Q: The target is acylphosphatase from Rubrobacter xylanophilus: MCCRRVFRLSHRKEGMESARQTKRVRVYVSGRVQGVFFRDSTRERAERLGVSGWVRNLPDGRVEAVFEGEAGAVDELVRWCHEGPPHARVEGVEVEEEPASGGARGFEVR

The starting design is an 80-residue minibinder: QPLPSFVAQFESFYEESKGSIHYDFGVSLERIEAAYREYEAKARELDRRYRGASREEKVARLDALIDEFDDRIKELAAAQ

Computed backbone of the complex, before any changes:
């Protein structure tokens, strides 16, 4: 039982750490980003990364999104926003960190 | 490997994007197609004018053509 106690402490604690770093960001994407399937492409990638939130087109021509989930996955989705789908030309990505809500599941195109 | 013609690349963009343009800007498919035909003519001129241009210049010229088309679509959307 001695080895199992020491082993259980090490392995069980290690397996839970990355799942606890929840991050929420609000993102504004500027450029040629509407009319190029940006919203659907964002949803598809968010679903693959397990990131919750939503994306919408703004009247001023930008795309606005909220991403919430595991910090590494959120950061990867933000990184992808700098490229966008094939016909997008992203001119800027503004990122604002927000307190995690803890509630959202799934990803919605608005 | 050589780039497709400006006409071919612009057609691919139009066919892949017209549905999203319709939904995002609320411009009818008929009006989007009319704008496409206008800018397709510009793409043919680019093919003649830049036949010997570098790959980088051809990429930049196509990107500029698409920007002009996008501006036209936004103009149509604002007028409705």
């Amino acid at each position: 039982m001695c080895c199992r106690r020491v082993f259980r402490l090490s392995h069980r604690k290690e397996g839970m750490e990355s799942a606890r770093q929840t991050k929420r960001v609000r993102v504004y994407v500027s450029g040629r980003v509407q009319g190029v399937f940006f919203r659907d492409s964002t949803r598809e990638r968010a679903e693959r990364l397990g990131v919750s939130g939503w994306v919408r087109n703004l009247p001023d021509g930008r795309v606005e999104a909220v991403f919430e989930g595991e910090a590494g996955a959120v950061d990867e989705l933000v990184r992808w926003c700098h490229e966008g789908p094939p016909h997008a030309r992203v001119e800027g990505v503004e990122v604002e960190e927000e307190p995690a809500s803890g509630g959202a599941r799934g990803f919605e195109v608005r | 490997q050589p780039l497709p013609s400006f006409v071919a690349q612009f057609e691919s963009f139009y066919e892949e994007s017209k549905g999203s343009i319709h939904y995002d800007f609320g411009v009818s498919l008929e009006r989007i197609e009319a704008a496409y035909r206008e800018y397709e003519a510009k793409a043919r001129e680019l093919d003649r004018r830049y036949r010997g241009a570098s790959r980088e210049e051809k990429v930049a010229r196509l990107d500029a053509l698409i920007d002009e088309f996008d501006d036209r679509i936004k103009e149509l959307a604002a007028a409705q």

How does it sit on the target?

A: It lays two helices mainly against target loops. On helix 1, binder F13 and E16 meet target H87, while binder S20, I21, D24 and F25 line the target loop from Q34 to F37. On helix 3, binder D63 and D67 form salt bridges with target R32 and R89, and binder I66 and D70 rest against that same R32. These structures and every effect on binding come from computation, not experiment. Each step mutates the best design so far, the incumbent.

Q: The first step is F13M, replacing the binder ring that lies against target H87. Is this variant predicted to bind worse?

A: Yes, far worse. The model finds no reliable placement for the binder, so there are no trustworthy contacts to explain the drop. F13 stays.

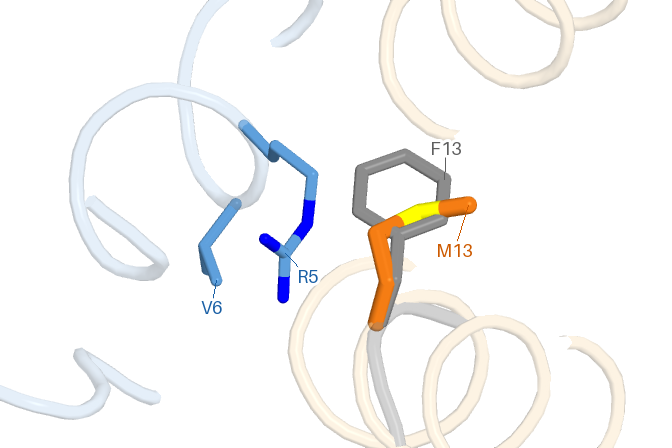
F13M with target R5 and V6, the old binder overlaid on the new pose; the old side chain is gray, the new one orange and target residues blue. Here and below, any dashes link polar atoms that lie close in one sampled model; the text counts only contacts that most of the models share.

Q: Binder S17 only grazes target G35 and H87. Is the S17N variant a weaker or stronger partner?

A: Much weaker, the prediction suggests. Again no dependable pose emerges, which leaves the cause unclear. The starting design remains the incumbent.

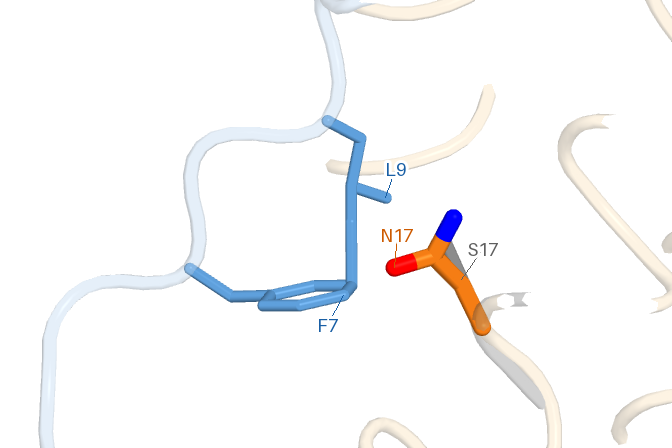
S17N with target F7 and L9, the old binder overlaid on the new pose.

Q: Binder E16 hydrogen-bonds to target H87. Would the design bind better or worse after E16H?

A: Better, as modelled. H16 rests against H87 in place of that hydrogen bond, so contact between two rings may suit this spot. E16H is carried forward.

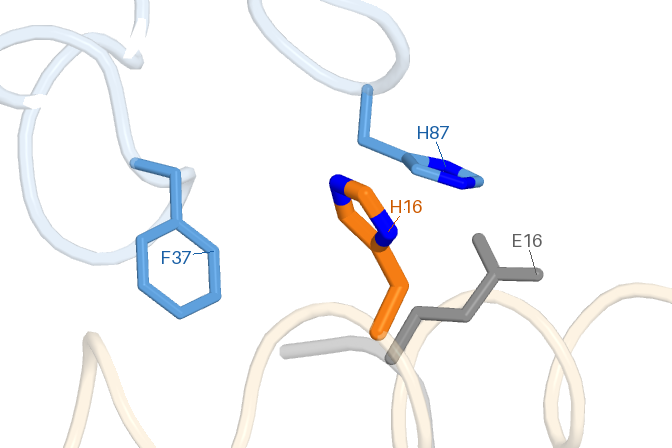
E16H with target F37 and H87.

Q: In this incumbent, binder D70 just brushes target Q34. With D70F, would the binder hold on more firmly?

A: Yes, far more firmly in the prediction. F70 lies against target R32, G35 and V36, although binder H16 eases off target H87. The large ring probably covers loop surface and the hydrocarbon part of the arginine better than a short, charged aspartate can. D70F joins the incumbent.

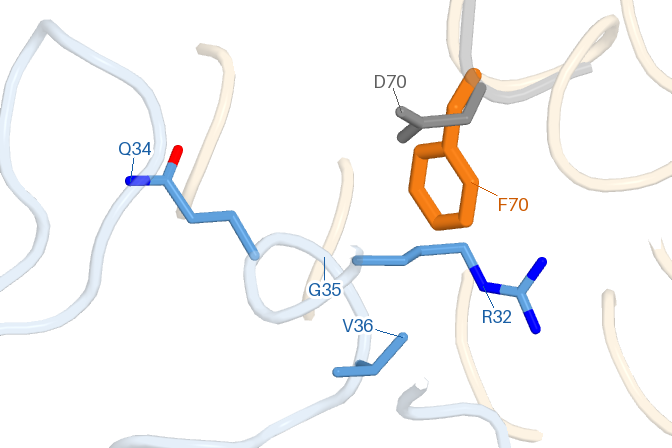
D70F with target R32, Q34, G35 and V36.

Q: That leaves binder H16 skimming target F37 and H87. Does H16M improve or worsen binding?

A: It worsens predicted binding. Methionine does settle against H87, so the contacts alone don't explain the loss. H16 is kept.

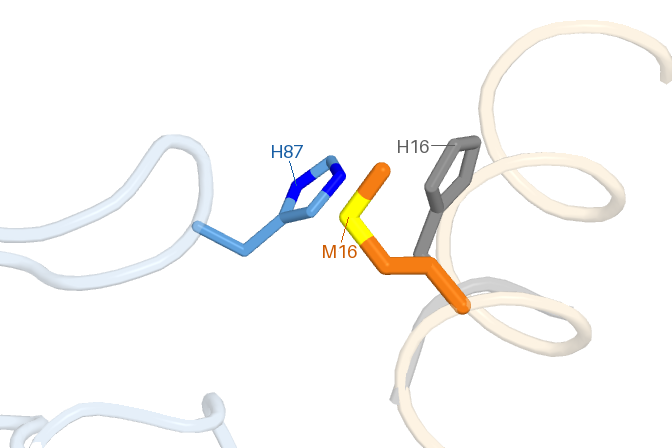
H16M with target H87.

Q: Binder S20 nestles against target G35, V36 and F37, hydrogen-bonding to the backbone of the last two. What is the expected effect of S20Q?

A: Negative, and strongly so. Q20 still touches G35 and F37 but makes neither backbone bond. Binder H16 gains contact with target F37, while binder I21 loses target G35. Glutamine is probably too long for such a close approach to the loop, and S20 stays.

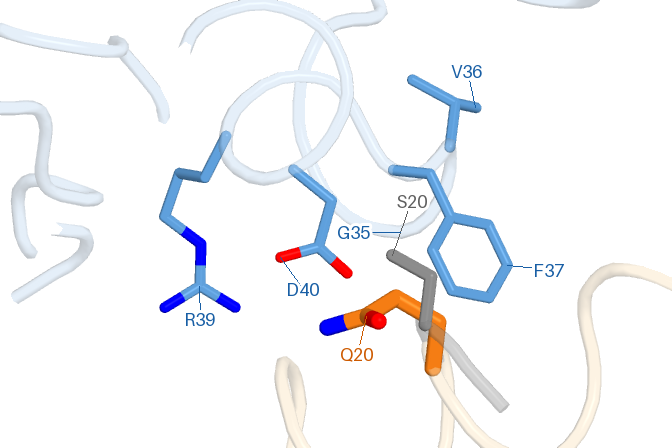
S20Q with target G35, V36, F37, R39 and D40.

Q: Next door, binder I21 leans on target G35. Is the I21T variant going to bind worse?

A: No, about equally, by the model. T21 hydrogen-bonds to the G35 backbone, which may repay the lost nonpolar contact. With no clear gain, the incumbent keeps I21.

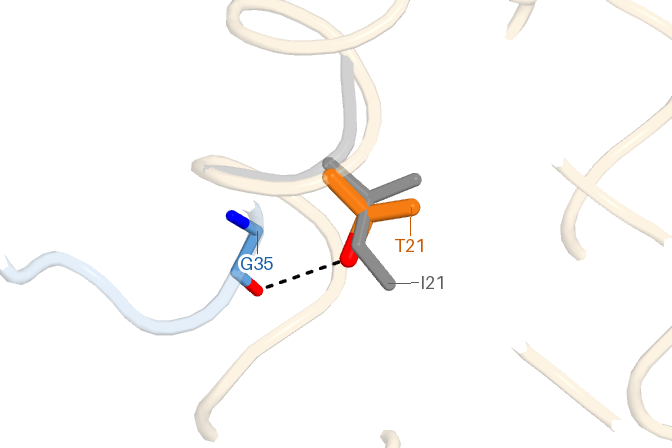
I21T with target G35.

Q: On helix 3, binder I66 sits against target R32. Does I66D make a weaker or stronger partner?

A: A far weaker one, it is predicted, and I66 stays. D66 keeps the contact, adds a salt bridge to R32 and hydrogen-bonds to target H87, yet binder S20 loses both backbone bonds. Another carboxylate among binder D63 and D67 may be costly to bury, or may shift the fit. New polar contacts in one place can come at a price elsewhere.

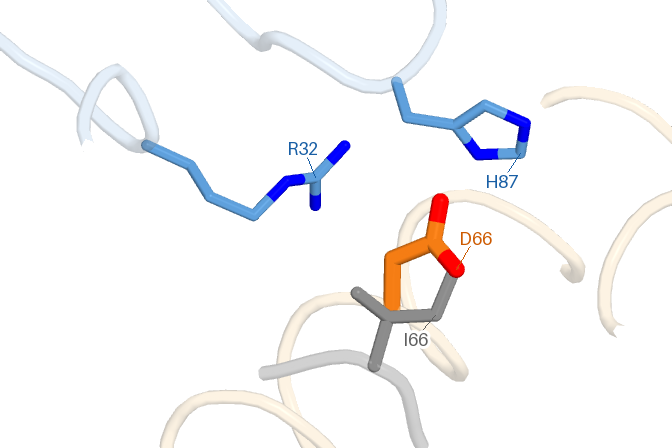
I66D with target R32 and H87.

Q: Binder H16 lightly touches target F37 and H87, and binder F70 covers target R32, G35 and V36. Would binding be better or worse after H16D and F70V together?

A: Neither; it is expected to be similar, so the incumbent stands. D16 touches and hydrogen-bonds to H87, while V70 hardly reaches R32. Target R89 gains contact with binder D63 but loses its salt bridge to binder D67. A gain at 16 might offset a loss at 70, but neither mutation is isolated.

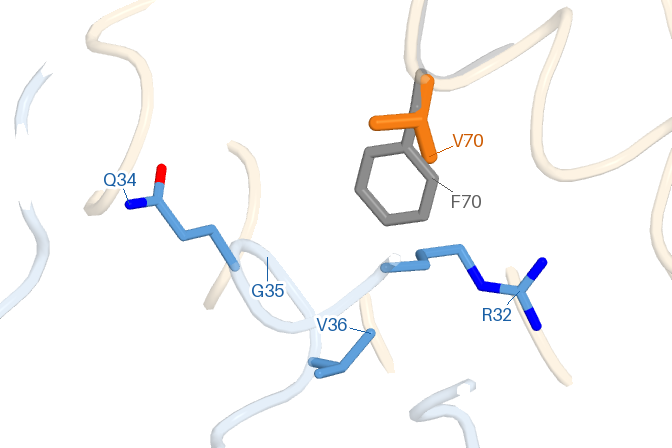
F70V with target R32, Q34, G35 and V36.

Q: Suppose that same ring over target R32, G35 and V36 is replaced alone, by F70T. Would the binder grip more firmly?

A: No, far less firmly, as computed. T70 only grazes R32. Binder D63 loses a backbone hydrogen bond with R32 and its salt bridge to target R89, though binder H16 regains target H87. A small polar side chain seems a poor substitute for the ring, which stays.

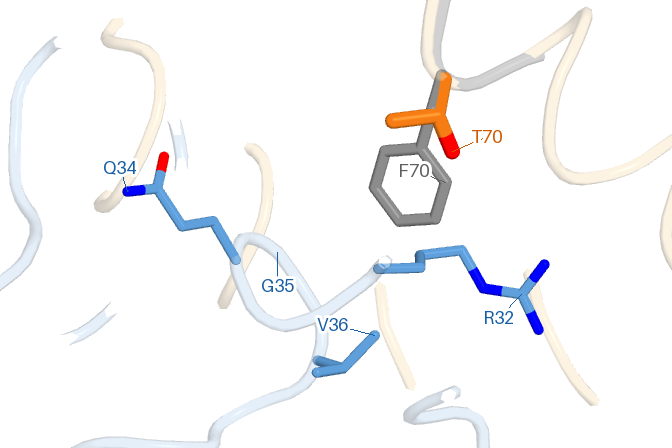
F70T with target R32, Q34, G35 and V36.

Q: Binder F13 contacts target H87, and binder S20 bonds to the backbone of target V36 and F37. Does pairing F13M with S20A improve or worsen binding?

A: Neither; the prediction looks neutral, and the pair is not kept. Binder M13 and H16 both touch H87, and A20 fits against target G35, V36 and F37 without the hydrogen bonds. Binder D63 trades its salt bridge with target R89 for simple contact. Small size may matter more at 20 than the hydroxyl. F13M, so damaging in the starting design, appears to depend on its surroundings.

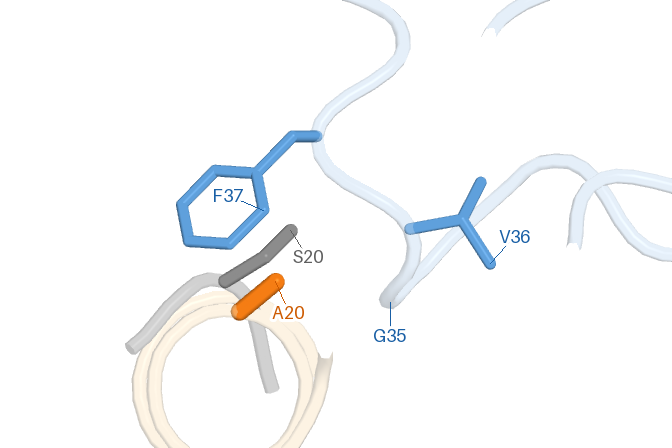
S20A with target G35, V36 and F37.

Q: Binder D63 forms salt bridges with target R32 and R89, plus a backbone hydrogen bond with R32. What does D63I do to binding?

A: The computed effect is negative, by a wide margin. I63 scarcely meets either arginine. Added contacts from binder H16 to target F37 and H87, and from binder F25 to target G35, don't compensate. The two positive charges likely need an acidic partner here, and D63 is retained.

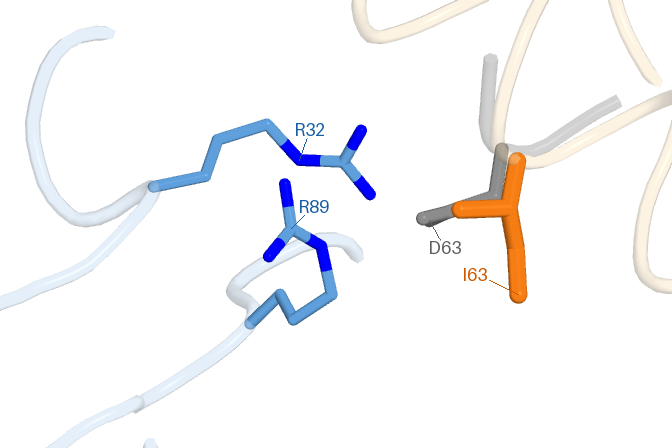
D63I with target R32 and R89.

Q: Binder S17 skims target G35, F37 and H87, while binder S20 still bonds to the loop backbone. Is a variant with both S17N and S20A going to bind worse?

A: No, better, according to the model, and it becomes the incumbent. N17 hydrogen-bonds to H87, and A20 sits against G35 and F37 without backbone bonds. The longer reach at 17 may help, but the credit belongs to the pair, especially as S17N alone fares so badly in the starting design.

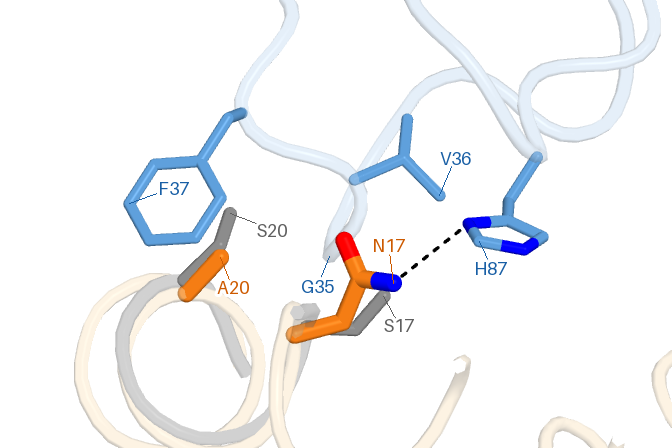
S17N and S20A with target G35, V36, F37 and H87.

Q: Binder F70 still spans target R32, G35 and V36. Is the F70H variant a weaker or stronger partner?

A: Weaker, it appears from the model, so F70 remains. H70 holds only R32. Binder H16 and N17 gain packing with target H87, and binder A20 with target V36, but the binder's polar links from N17, D24 and D63 to target H87, N57 and R89, respectively, disappear. A smaller, more polar ring probably covers the loop less well.

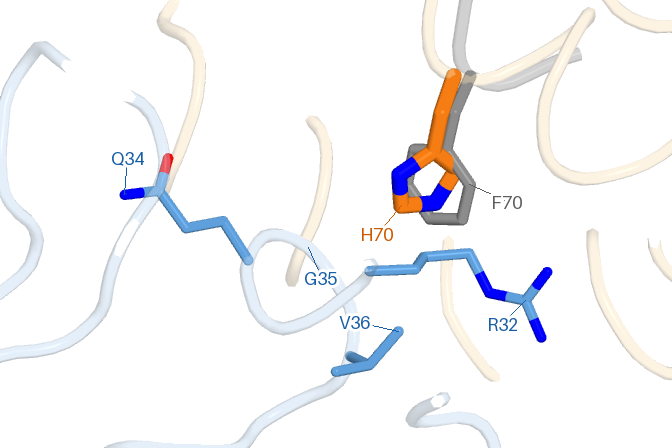
F70H with target R32, Q34, G35 and V36.

Q: Binder N17 bonds to target H87, and binder A20 touches target G35 and F37. Would binding be better or worse after N17D with A20S?

A: Slightly better in the prediction, and both are carried forward. D17 hydrogen-bonds to H87 and also rests against it. S20 recovers the backbone bonds to target V36 and F37, and binder F25 reaches G35. Holding the histidine and the loop backbone at once may account for the small gain.

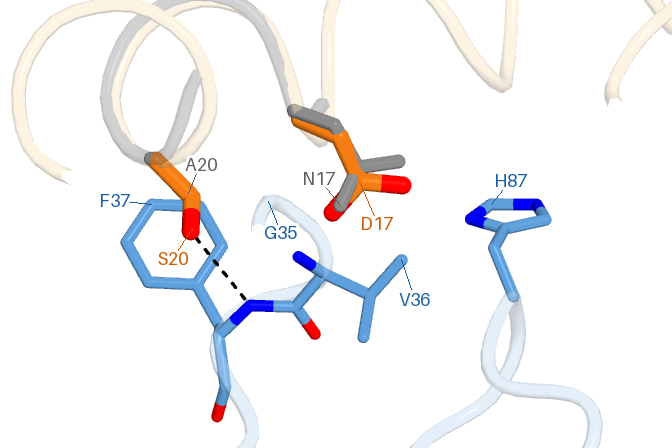
N17D and A20S with target G35, V36, F37 and H87.

Q: Binder I66 lies along target R32. With I66L, would the hold be firmer?

A: No, it is modelled as about as firm as before. L66 keeps the R32 contact, suggesting that either nonpolar side chain serves. Binder S20 and F25 lose a little packing on the loop, and binder D63 touches target R89 without a salt bridge. I66 stays.

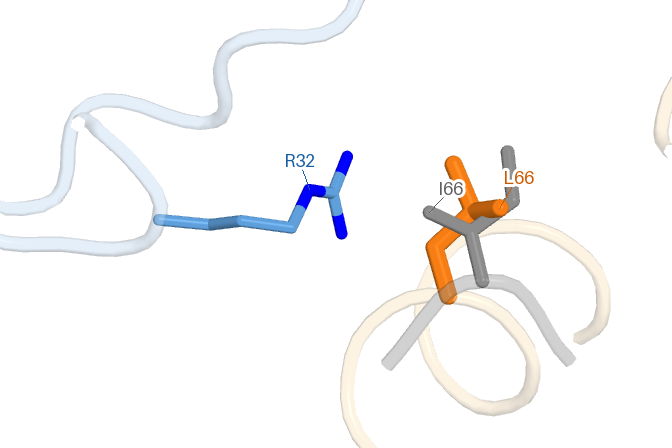
I66L with target R32.

Q: Binder D24 touches target G35, hydrogen-bonds to its backbone and to target N57, and forms a salt bridge with target R39. Binder F25 rests on target Q34 and G35. What is the effect of D24N with F25Y?

A: Sharply negative, as predicted, and neither is kept. The binder takes a different pose, with N24 touching target R32 and bonding to the Q34 backbone, and Y25 just brushing R32. Losing the charge facing R39 could be responsible, as could the added hydroxyl; this step cannot separate them.

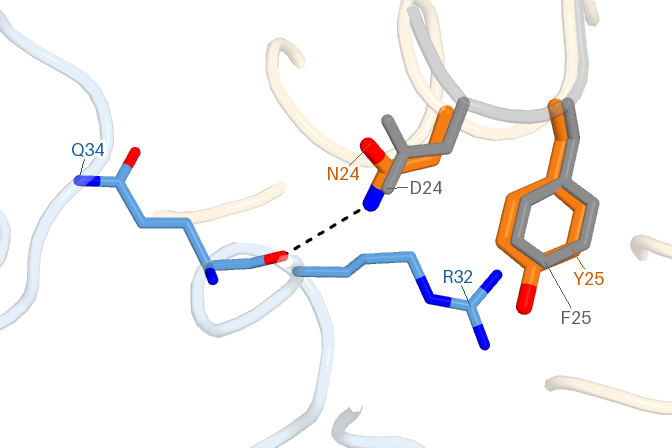
D24N and F25Y with target R32 and Q34, the old binder overlaid on the new pose.

Q: Which design comes out best overall?

A: The one carrying E16H, S17D and D70F relative to the start: QPLPSFVAQFESFYEHDKGSIHYDFGVSLERIEAAYREYEAKARELDRRYRGASREEKVARLDALIDEFFDRIKELAAAQ

It is predicted to bind far better than the starting design, with a confidently modelled interface.

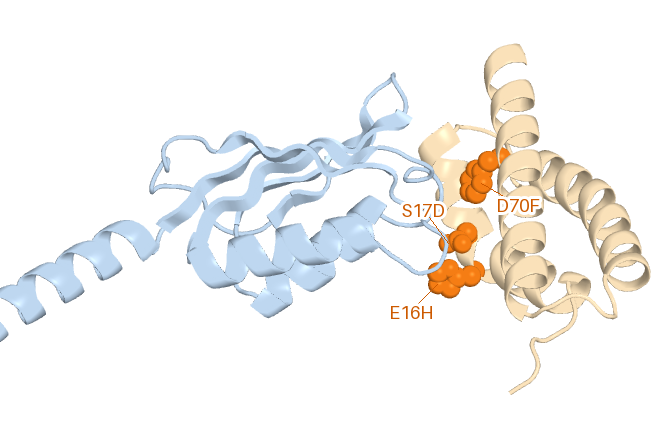
The whole final complex, with the target pale blue, the binder pale orange and side chains that differ from the start as orange spheres.

Q: So what does this target want from a binder?

A: The predictions favor close cover of the target loop from R32 to F37, with acids facing the arginines. On helix 3, that means binder F70 over target R32, G35 and V36, isoleucine or leucine at binder position 66, and binder D63 and D67 paired with target R32 and R89.

On helix 1, they favor a small residue at 20, either serine, which bonds to the loop backbone, or alanine. Binder D24 and F25 are best left together, with the aspartate linking target G35, R39 and N57, while binder position 21 accepts isoleucine or threonine. Around target H87, they favor the binder rings F13 and H16 and a hydrogen-bonding partner such as binder D17.

They disfavor a long side chain at binder position 20, methionine at 16, an acid at 66, a nonpolar replacement at 63 and smaller polar residues at 70. Changes at 13 and 17 fare differently in different backgrounds, so each is best judged in the design that will carry it.